The target was an HTH hxlR-type domain-containing protein from Pseudomonadota.

Target sequence: MPCAADRLLRKLWGQWKTHVIYVLGEQQACRFGVLRRRIAGISPKVLTTRLRELEADGLVWREQENSIPPKVTYGLTKAGRAVHAVLKDIEQIDL

Starting nanobody, numbered sequentially along the chain: EVQLVESGGGVVQPGGSLRLSCVASRIDYSLKYVAWYRQTPGNQRDWLATILLSDRTQYADSVKGRFTVSRDNAKNTVYLQMNSLRPEDTALYYCRDLDTDYWGQGTLVTVSS

This is the structural model for those sequences.
């Protein structure tokens, strides 16, 4: 059986995905513009793509407020919070 | 700056129920994305439940089926309904505003016979 860790790691592959999870773990609920400013060097197109991938994989939730202009907010799901905790532990590994 | 205020804690016997409330200190601040946590002495705060602006909810496995988070928009209040309480649910309960990352001061729940 492929292990659950391998399936999870495959969902995290892709430039910027772990950065997005990190920012959302730190900021909790976060607007698109805030995410873009916090992730140096990311284009709006790439950020949009990464957020949709993370949402499709169940790691990020997305909510839209009915305002003019519309405001879209992102945050971590239950699974996203668990992944964020694992990433924090990985960060502590001294190589 | 917005502070959150929890209320509704108290002493209850095992199997009992309590409803906690979470409000913002400012009357003009709308609660949109709120999570509940609890903490026992010497431990980190454990996430319990989240309610989103759309009223979508998520629950930790330890409380799913026993706890329900809800919102009353007319009162700008978020609730945590706790049923079938157990001694291990004894803790200081916090709400957290996910937009601002501010916490309340906590409300104590004690489950004992």
């Amino acid at each position: 059986m492929p292990c659950a860790a391998d399936r999870l790691l495959r969902k995290l592959w892709g430039q910027w995905k772990t950065h997005v999870i990190y920012v959302l773990g730190e900021q909790q609920a976060c607007r698109f513009g805030v995410l873009r400013r916090r992730i140096a060097g990311i284009s709006p197109k790439v950020l949009t793509t990464r957020l949709r991938e993370l949402e499709a994989d169940g790691l990020v939730w997305r909510e839209q407020e009915n305002s003019i202009p519309p405001k879209v907010t992102y945050g971590l799901t239950k699974a996203g919070r668990a992944v964020h905790a694992v990433l924090k532990d990985i960060e502590q590994i001294d190589l | 700056e917005v502070q959150l205020v929890e209320s509704g804690g108290g002493v209850v016997q095992p199997g009992g129920s309590l409803r906690l409330s979470c409000v913002a200190s400012r009357i003009d601040y709308s609660l949109k994305y709120v999570a509940w946590y609890r903490q026992t002495p010497g431990n980190q705060r454990d996430w319990l439940a989240t309610i989103l602006l759309s009223d979508r909810t998520q629950y930790a496995d330890s409380v799913k089926g026993r706890f329900t988070v809800s919102r009353d928009n007319a009162k700008n209040t978020v609730y945590l309904q706790m049923n079938s309480l157990r001694p291990e649910d004894t803790a200081l309960y916090y709400c957290r505003d996910l937009d601002t990352d501010y916490w309340g001061q906590g409300t104590l729940v004690t489950v004992s016979s």

All structures and binding outcomes here were computer predictions rather than measurements.

The first trial put aspartate in place of the binder's Tyr33 and phenylalanine in place of Leu52. Both original residues lay against the target's Trp61 and Glu63, and Tyr33 also reached Thr73. With these mutations, predicted binding came out far weaker than for the starting design, the initial baseline. No reliable pose emerged. A carboxylate near Glu63 or a bulkier neighbour for Trp61 could each have been responsible.

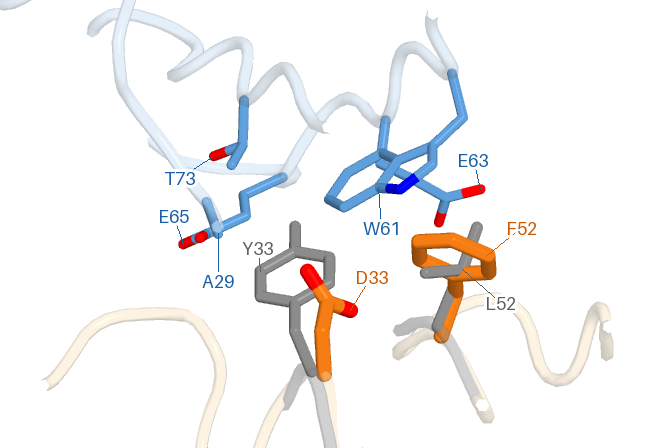
Asp33 and Phe52 overlaid on the baseline pose near Trp61, Glu63 and Thr73, with old side chains gray, new ones orange and target residues blue. These views use one predicted model apiece and draw its polar contacts as dashes; the discussion ignores those that don't recur across predictions.

The next trial used glutamine in place of Tyr33 alone, replacing the ring that rested on the target's Trp61, Glu63 and Thr73. Due to this mutation, the modelled interaction was severely undermined, and the binder had no convincing placement. Glutamine is uncharged, which suggested that losing the broad aromatic surface was damaging in itself.

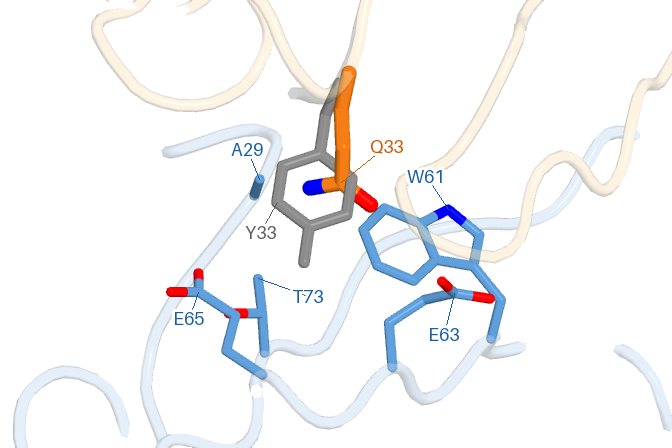
Glutamine in place of Tyr33, overlaid on the baseline pose near Trp61, Glu63 and Thr73.

Lysine in place of Tyr59 was tried with glycine in place of Arg96. The tyrosine only grazed the target's Lys78, while the arginine packed against its Gln28. The predicted binding outlook was strongly negative, with no dependable pose. Either a positive charge near Lys78 or the missing side chain beside Gln28 might have been the cause.

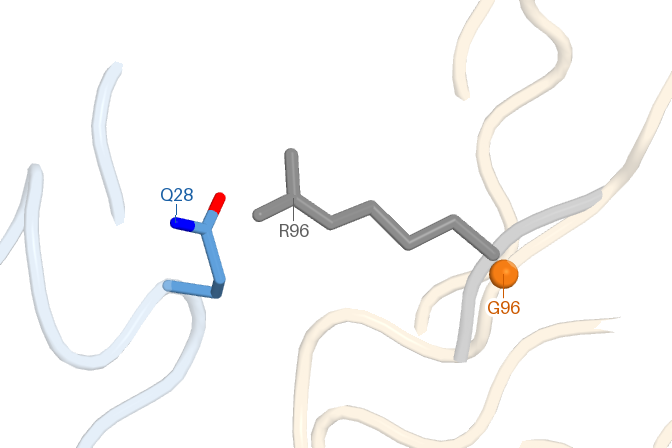
Glycine in place of Arg96, overlaid on the baseline pose beside Gln28.

Another trial put lysine in place of Tyr33, the residue spanning the target's Trp61, Glu63 and Thr73. Owing to this mutation, the predicted complex weakened sharply and its arrangement became uncertain. Lysine could in principle have paired with Glu63, but a flexible, charged chain apparently could not substitute for the flat ring.

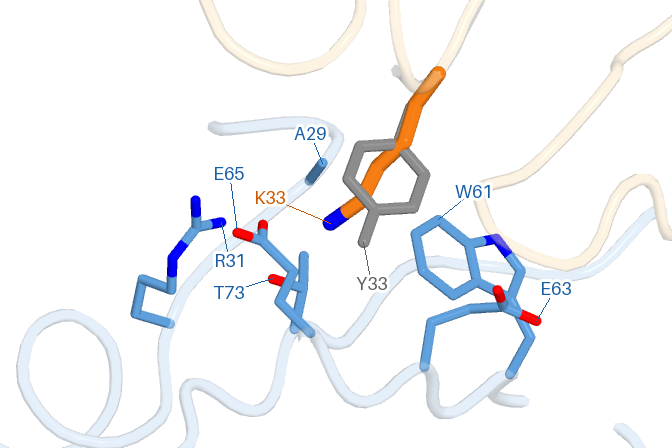
Lysine in place of Tyr33, overlaid on the baseline pose near Trp61, Glu63 and Thr73.

Leucine then went in place of Gln58, which packed on the target's Thr77 and hydrogen-bonded to the backbone of Lys78. With leucine, computed binding came out far weaker than for the baseline, and no trustworthy pose was found. Its side chain cannot form hydrogen bonds, so it probably suited this exposed stretch of backbone poorly.

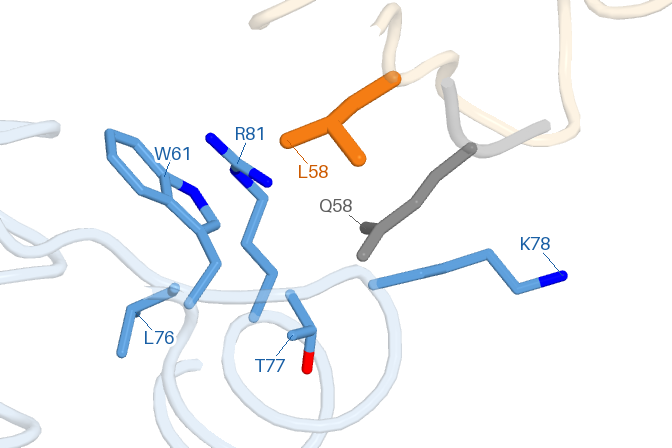
Leucine in place of Gln58, shown with Thr77, Lys78 and Arg81.

Glutamine in place of Arg96 altered, on its own, the side chain lying against the target's Gln28. Due to this mutation, the predicted interaction was badly undermined, leaving no clear pose. Arginine's length or charge may have mattered, although its modest contact did not explain so large a loss.

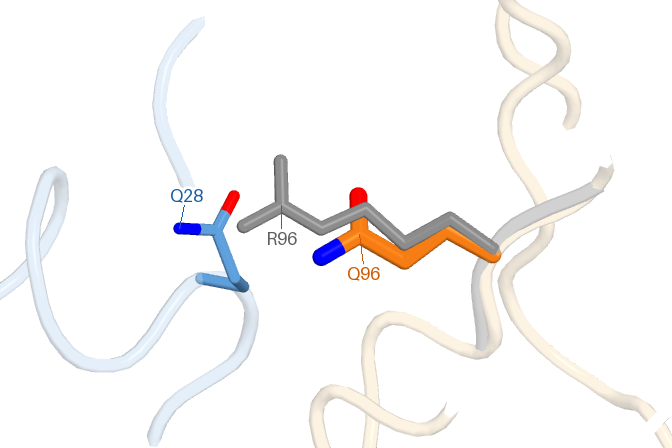
Glutamine in place of Arg96, overlaid on the baseline pose beside Gln28.

Glutamate in place of Arg96 reversed the charge next to the target's Gln28. The computed binding outlook was strongly negative, again without a credible pose. Since neutral and acidic replacements had both fared poorly, something particular to arginine seemed necessary, perhaps including support for the binder's own CDR3 loop.

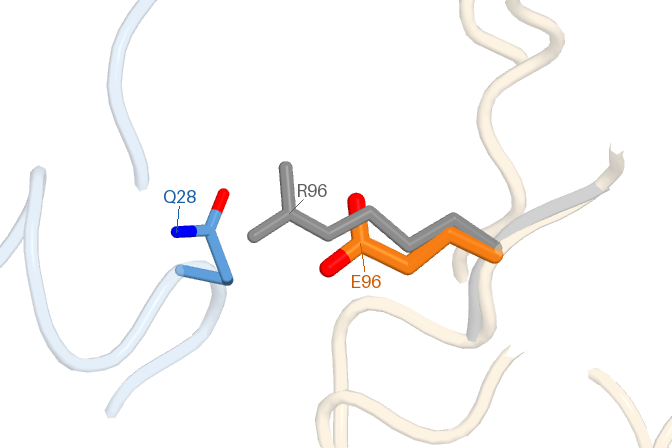
Glutamate in place of Arg96, overlaid on the baseline pose beside Gln28.

The following trial put glutamate in place of Gln58, whose partners were the target's Thr77 and the Lys78 backbone. Owing to this mutation, the predicted complex strengthened, and the variant became the baseline. Glu58 kept both contacts and also packed on Lys78, and the binder's Tyr59 gained a backbone hydrogen bond to that lysine. The binder's Arg56, however, lost its hydrogen bond to the target's Arg62 backbone and its salt bridge with Glu63. Unlike leucine, glutamate preserved a hydrogen-bond acceptor, and its charge plausibly suited the nearby Lys78 and Arg81.

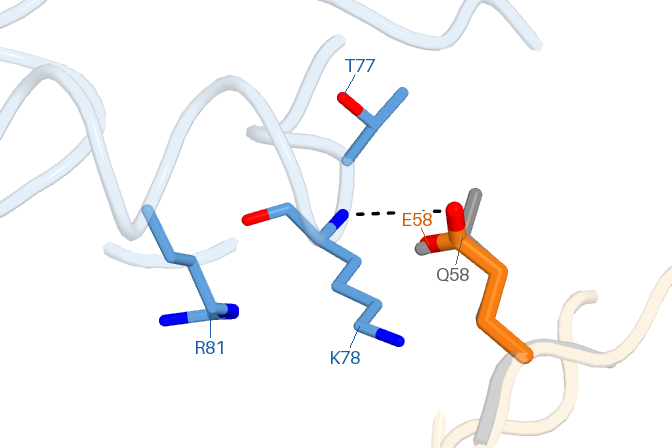
Glutamate in place of Gln58, shown with Thr77, Lys78 and Arg81.

Asparagine in place of Leu52 was paired with tryptophan in place of Asp99. The leucine sat on the target's Trp61 and Glu63, while the aspartate by then only brushed Ala29 and Arg31. With this pair, predicted binding came out far weaker than for the baseline, and the pose was unresolved. Asparagine may have covered Trp61 poorly, or tryptophan may have been too large.

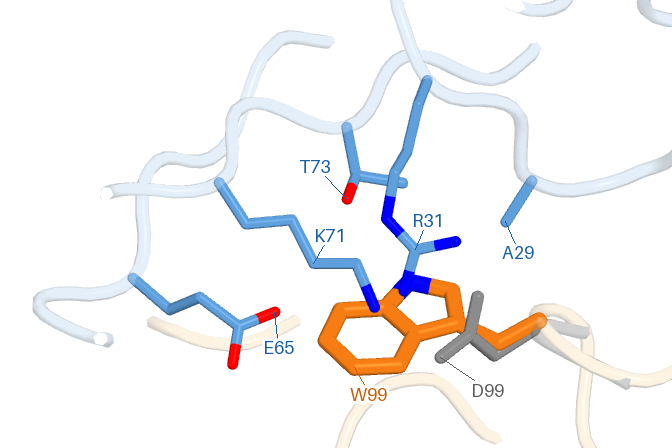
Tryptophan in place of Asp99, overlaid on the baseline pose near Ala29 and Arg31.

Next came histidine in place of Thr50, which had no consistent target contact, and methionine in place of Asp101, which skimmed the target's Glu26 and Gln28. Due to these mutations, the modelled interaction was reinforced, and both were carried forward. His50 lightly touched the target's Trp61, Leu76 and Arg81, while Met101 made no lasting contact. Elsewhere, the binder's Tyr37 gained a hydrogen bond to Gln28 and its Leu53 a backbone hydrogen bond to Glu63. Its Leu98 shifted its packing from Gln28 to Ala29 but lost its backbone bond to Ala29, and Tyr59 lost its bond to Lys78. Filling space near Trp61 or removing an acid near Glu26 might have helped, but neither mutation was tested alone.

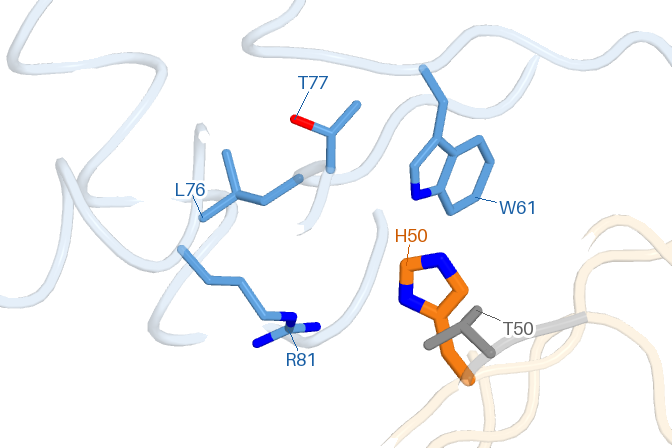
Histidine in place of Thr50, shown with Trp61, Leu76 and Arg81.

Tyrosine in place of Leu52 was combined with isoleucine in place of Glu58. The leucine contacted the target's Trp61 and Glu63, and the glutamate packed on Thr77 and Lys78 while bonding to the latter's backbone. The predicted binding outlook was strongly negative, and no reliable placement emerged. Isoleucine removed the polar group at position 58, as leucine had, though crowding by the tyrosine could also have contributed.

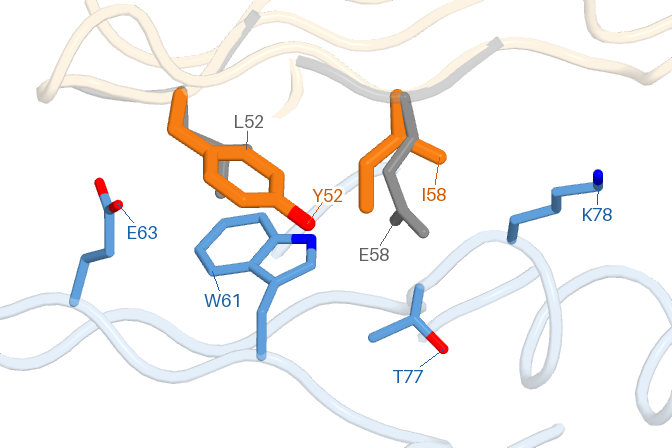
Tyr52 and Ile58 overlaid on the baseline pose near Trp61, Glu63, Thr77 and Lys78.

Leucine was then tried in place of Asp99, which no longer held any regular contact with the target. Owing to this mutation, the modelled complex strengthened, giving a new baseline. Leu99 packed on the target's Ala29, while the binder's Leu98 moved from Ala29 and Cys30 back to Gln28. The binder's Arg56 and Tyr59 also recovered their hydrogen bonds to Arg62 and Lys78. A medium-sized nonpolar side chain probably matched alanine's methyl group better than an unpaired carboxylate did.

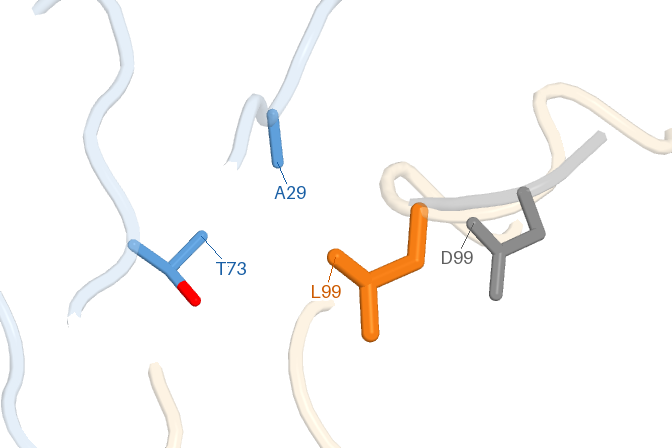
Leucine in place of Asp99, shown with Ala29 and Thr73.

Methionine in place of Leu52 came with lysine in place of Ser54. The leucine packed on the target's Trp61 and Glu63, and the serine hydrogen-bonded to Glu63 through both backbone and side chain. With these mutations, computed binding came out far weaker than for the baseline. Met52 retained the packing, but Lys54 merely grazed Glu63 and Gln64. The binder also lost the bonds from Arg56 to Arg62 and from Tyr59 to Lys78, along with packing that Met101 had by then made on Gln28. The missing serine bonds were a plausible cause, though methionine could not be ruled out.

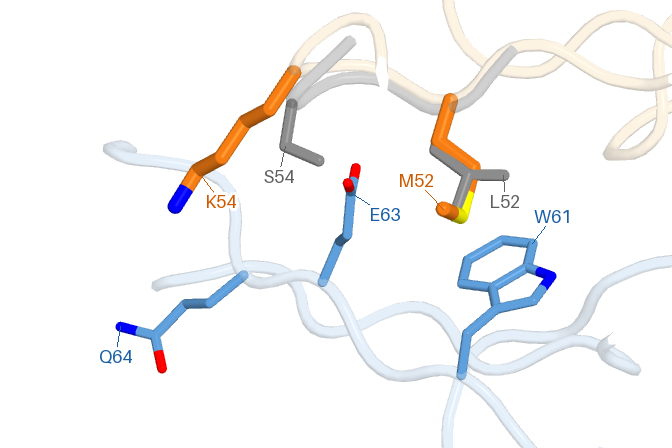
Met52 and Lys54, shown with Trp61, Glu63 and Gln64.

A further trial put aspartate in place of Tyr33 and histidine in place of Leu53. The tyrosine covered the target's Trp61, Glu63 and Thr73, while the leucine packed on Glu65 and made a backbone bond to Glu63. Due to this pair, the predicted interaction was severely undermined, with no convincing pose. This matched every earlier loss of the Tyr33 ring, so it revealed little about histidine.

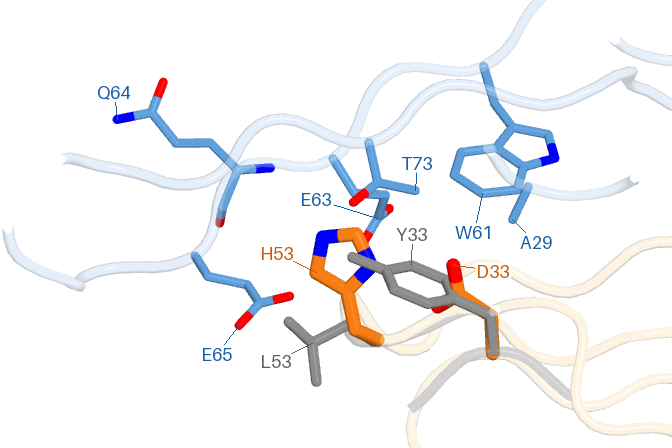
Asp33 and His53 overlaid on the baseline pose near Trp61, Glu63, Glu65 and Thr73.

Proline in place of Leu52 and tyrosine in place of Leu53 changed neighbours that together touched the target's Trp61, Glu63 and Glu65. The modelled binding outlook was strongly negative. Both new residues kept the packing, but position 53 lost its backbone bond to Glu63. Also gone were the binder's Lys32 packing on Glu65 and its hydrogen bonds from Tyr37 to Arg81 and from Arg56 to Arg62. Proline's rigidity or tyrosine's bulk may have distorted CDR2.

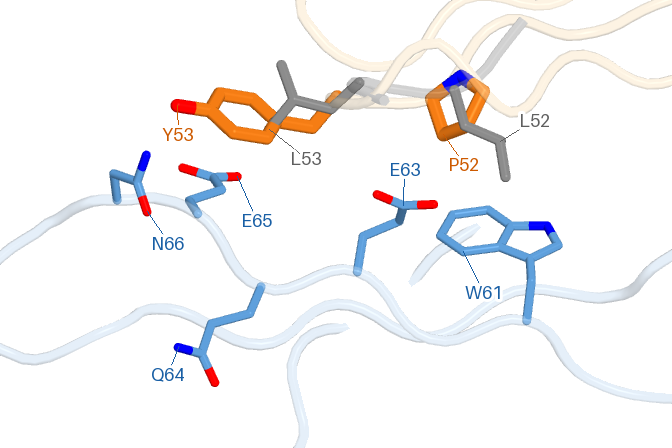
Pro52 and Tyr53, shown with Trp61, Glu63 and Glu65.

Tyrosine in place of Lys32 changed a residue that packed on the target's Glu65 and formed a salt bridge with it. After this mutation, the predicted complex stayed about as strong as before, and the baseline was kept. Tyr32 still packed on Glu65, although the salt bridge disappeared, as did the bond from the binder's Arg56 to Arg62. The charge pair therefore seemed dispensable when a ring maintained the contact.

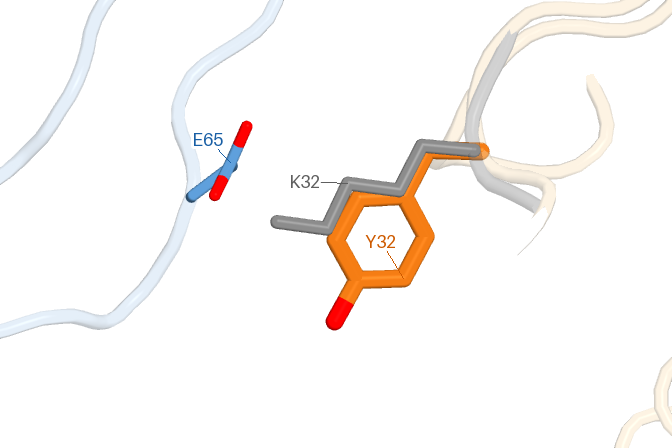
Tyrosine in place of Lys32, shown with Glu65.

The best design overall carried histidine in place of Thr50, glutamate in place of Gln58, leucine in place of Asp99 and methionine in place of Asp101. Its interface was modelled with confidence, and its predicted binding was far stronger than that of the starting nanobody.

Final sequence: EVQLVESGGGVVQPGGSLRLSCVASRIDYSLKYVAWYRQTPGNQRDWLAHILLSDRTEYADSVKGRFTVSRDNAKNTVYLQMNSLRPEDTALYYCRDLLTMYWGQGTLVTVSS

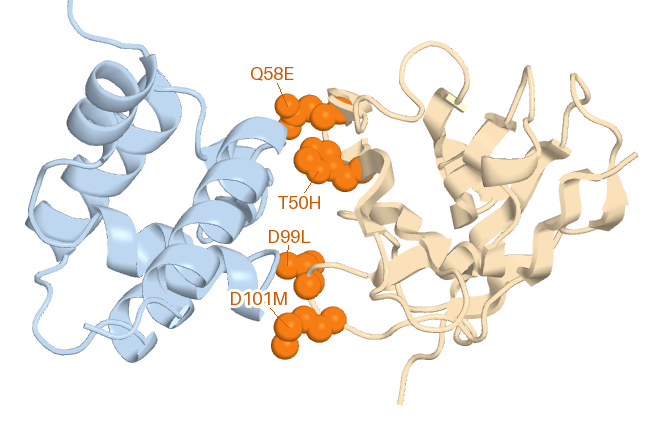
The whole final complex, with the target pale blue, the binder pale orange and the mutated side chains as orange spheres.

The predictions favored a binder that covered the target's Trp61 and Glu63 with Tyr33 and Leu52, and hydrogen-bonded to Glu63 through Ser54 and the Leu53 backbone. Around the target's Lys78 and Arg81, they favored a polar, preferably acidic residue at binder position 58, alongside the unchanged Trp47 and Asp61. At the target's Gln28 and Ala29, they favored keeping Arg96 and adding leucine at position 99. His50 and Met101 were supported only as a pair, and position 32 accepted lysine or tyrosine. The changes to avoid were polar or charged replacements for the Tyr33 ring, loss of Arg96 and aliphatic residues at position 58. Mutations at positions 52 to 54 were also disfavored, although they were only ever tested in combinations.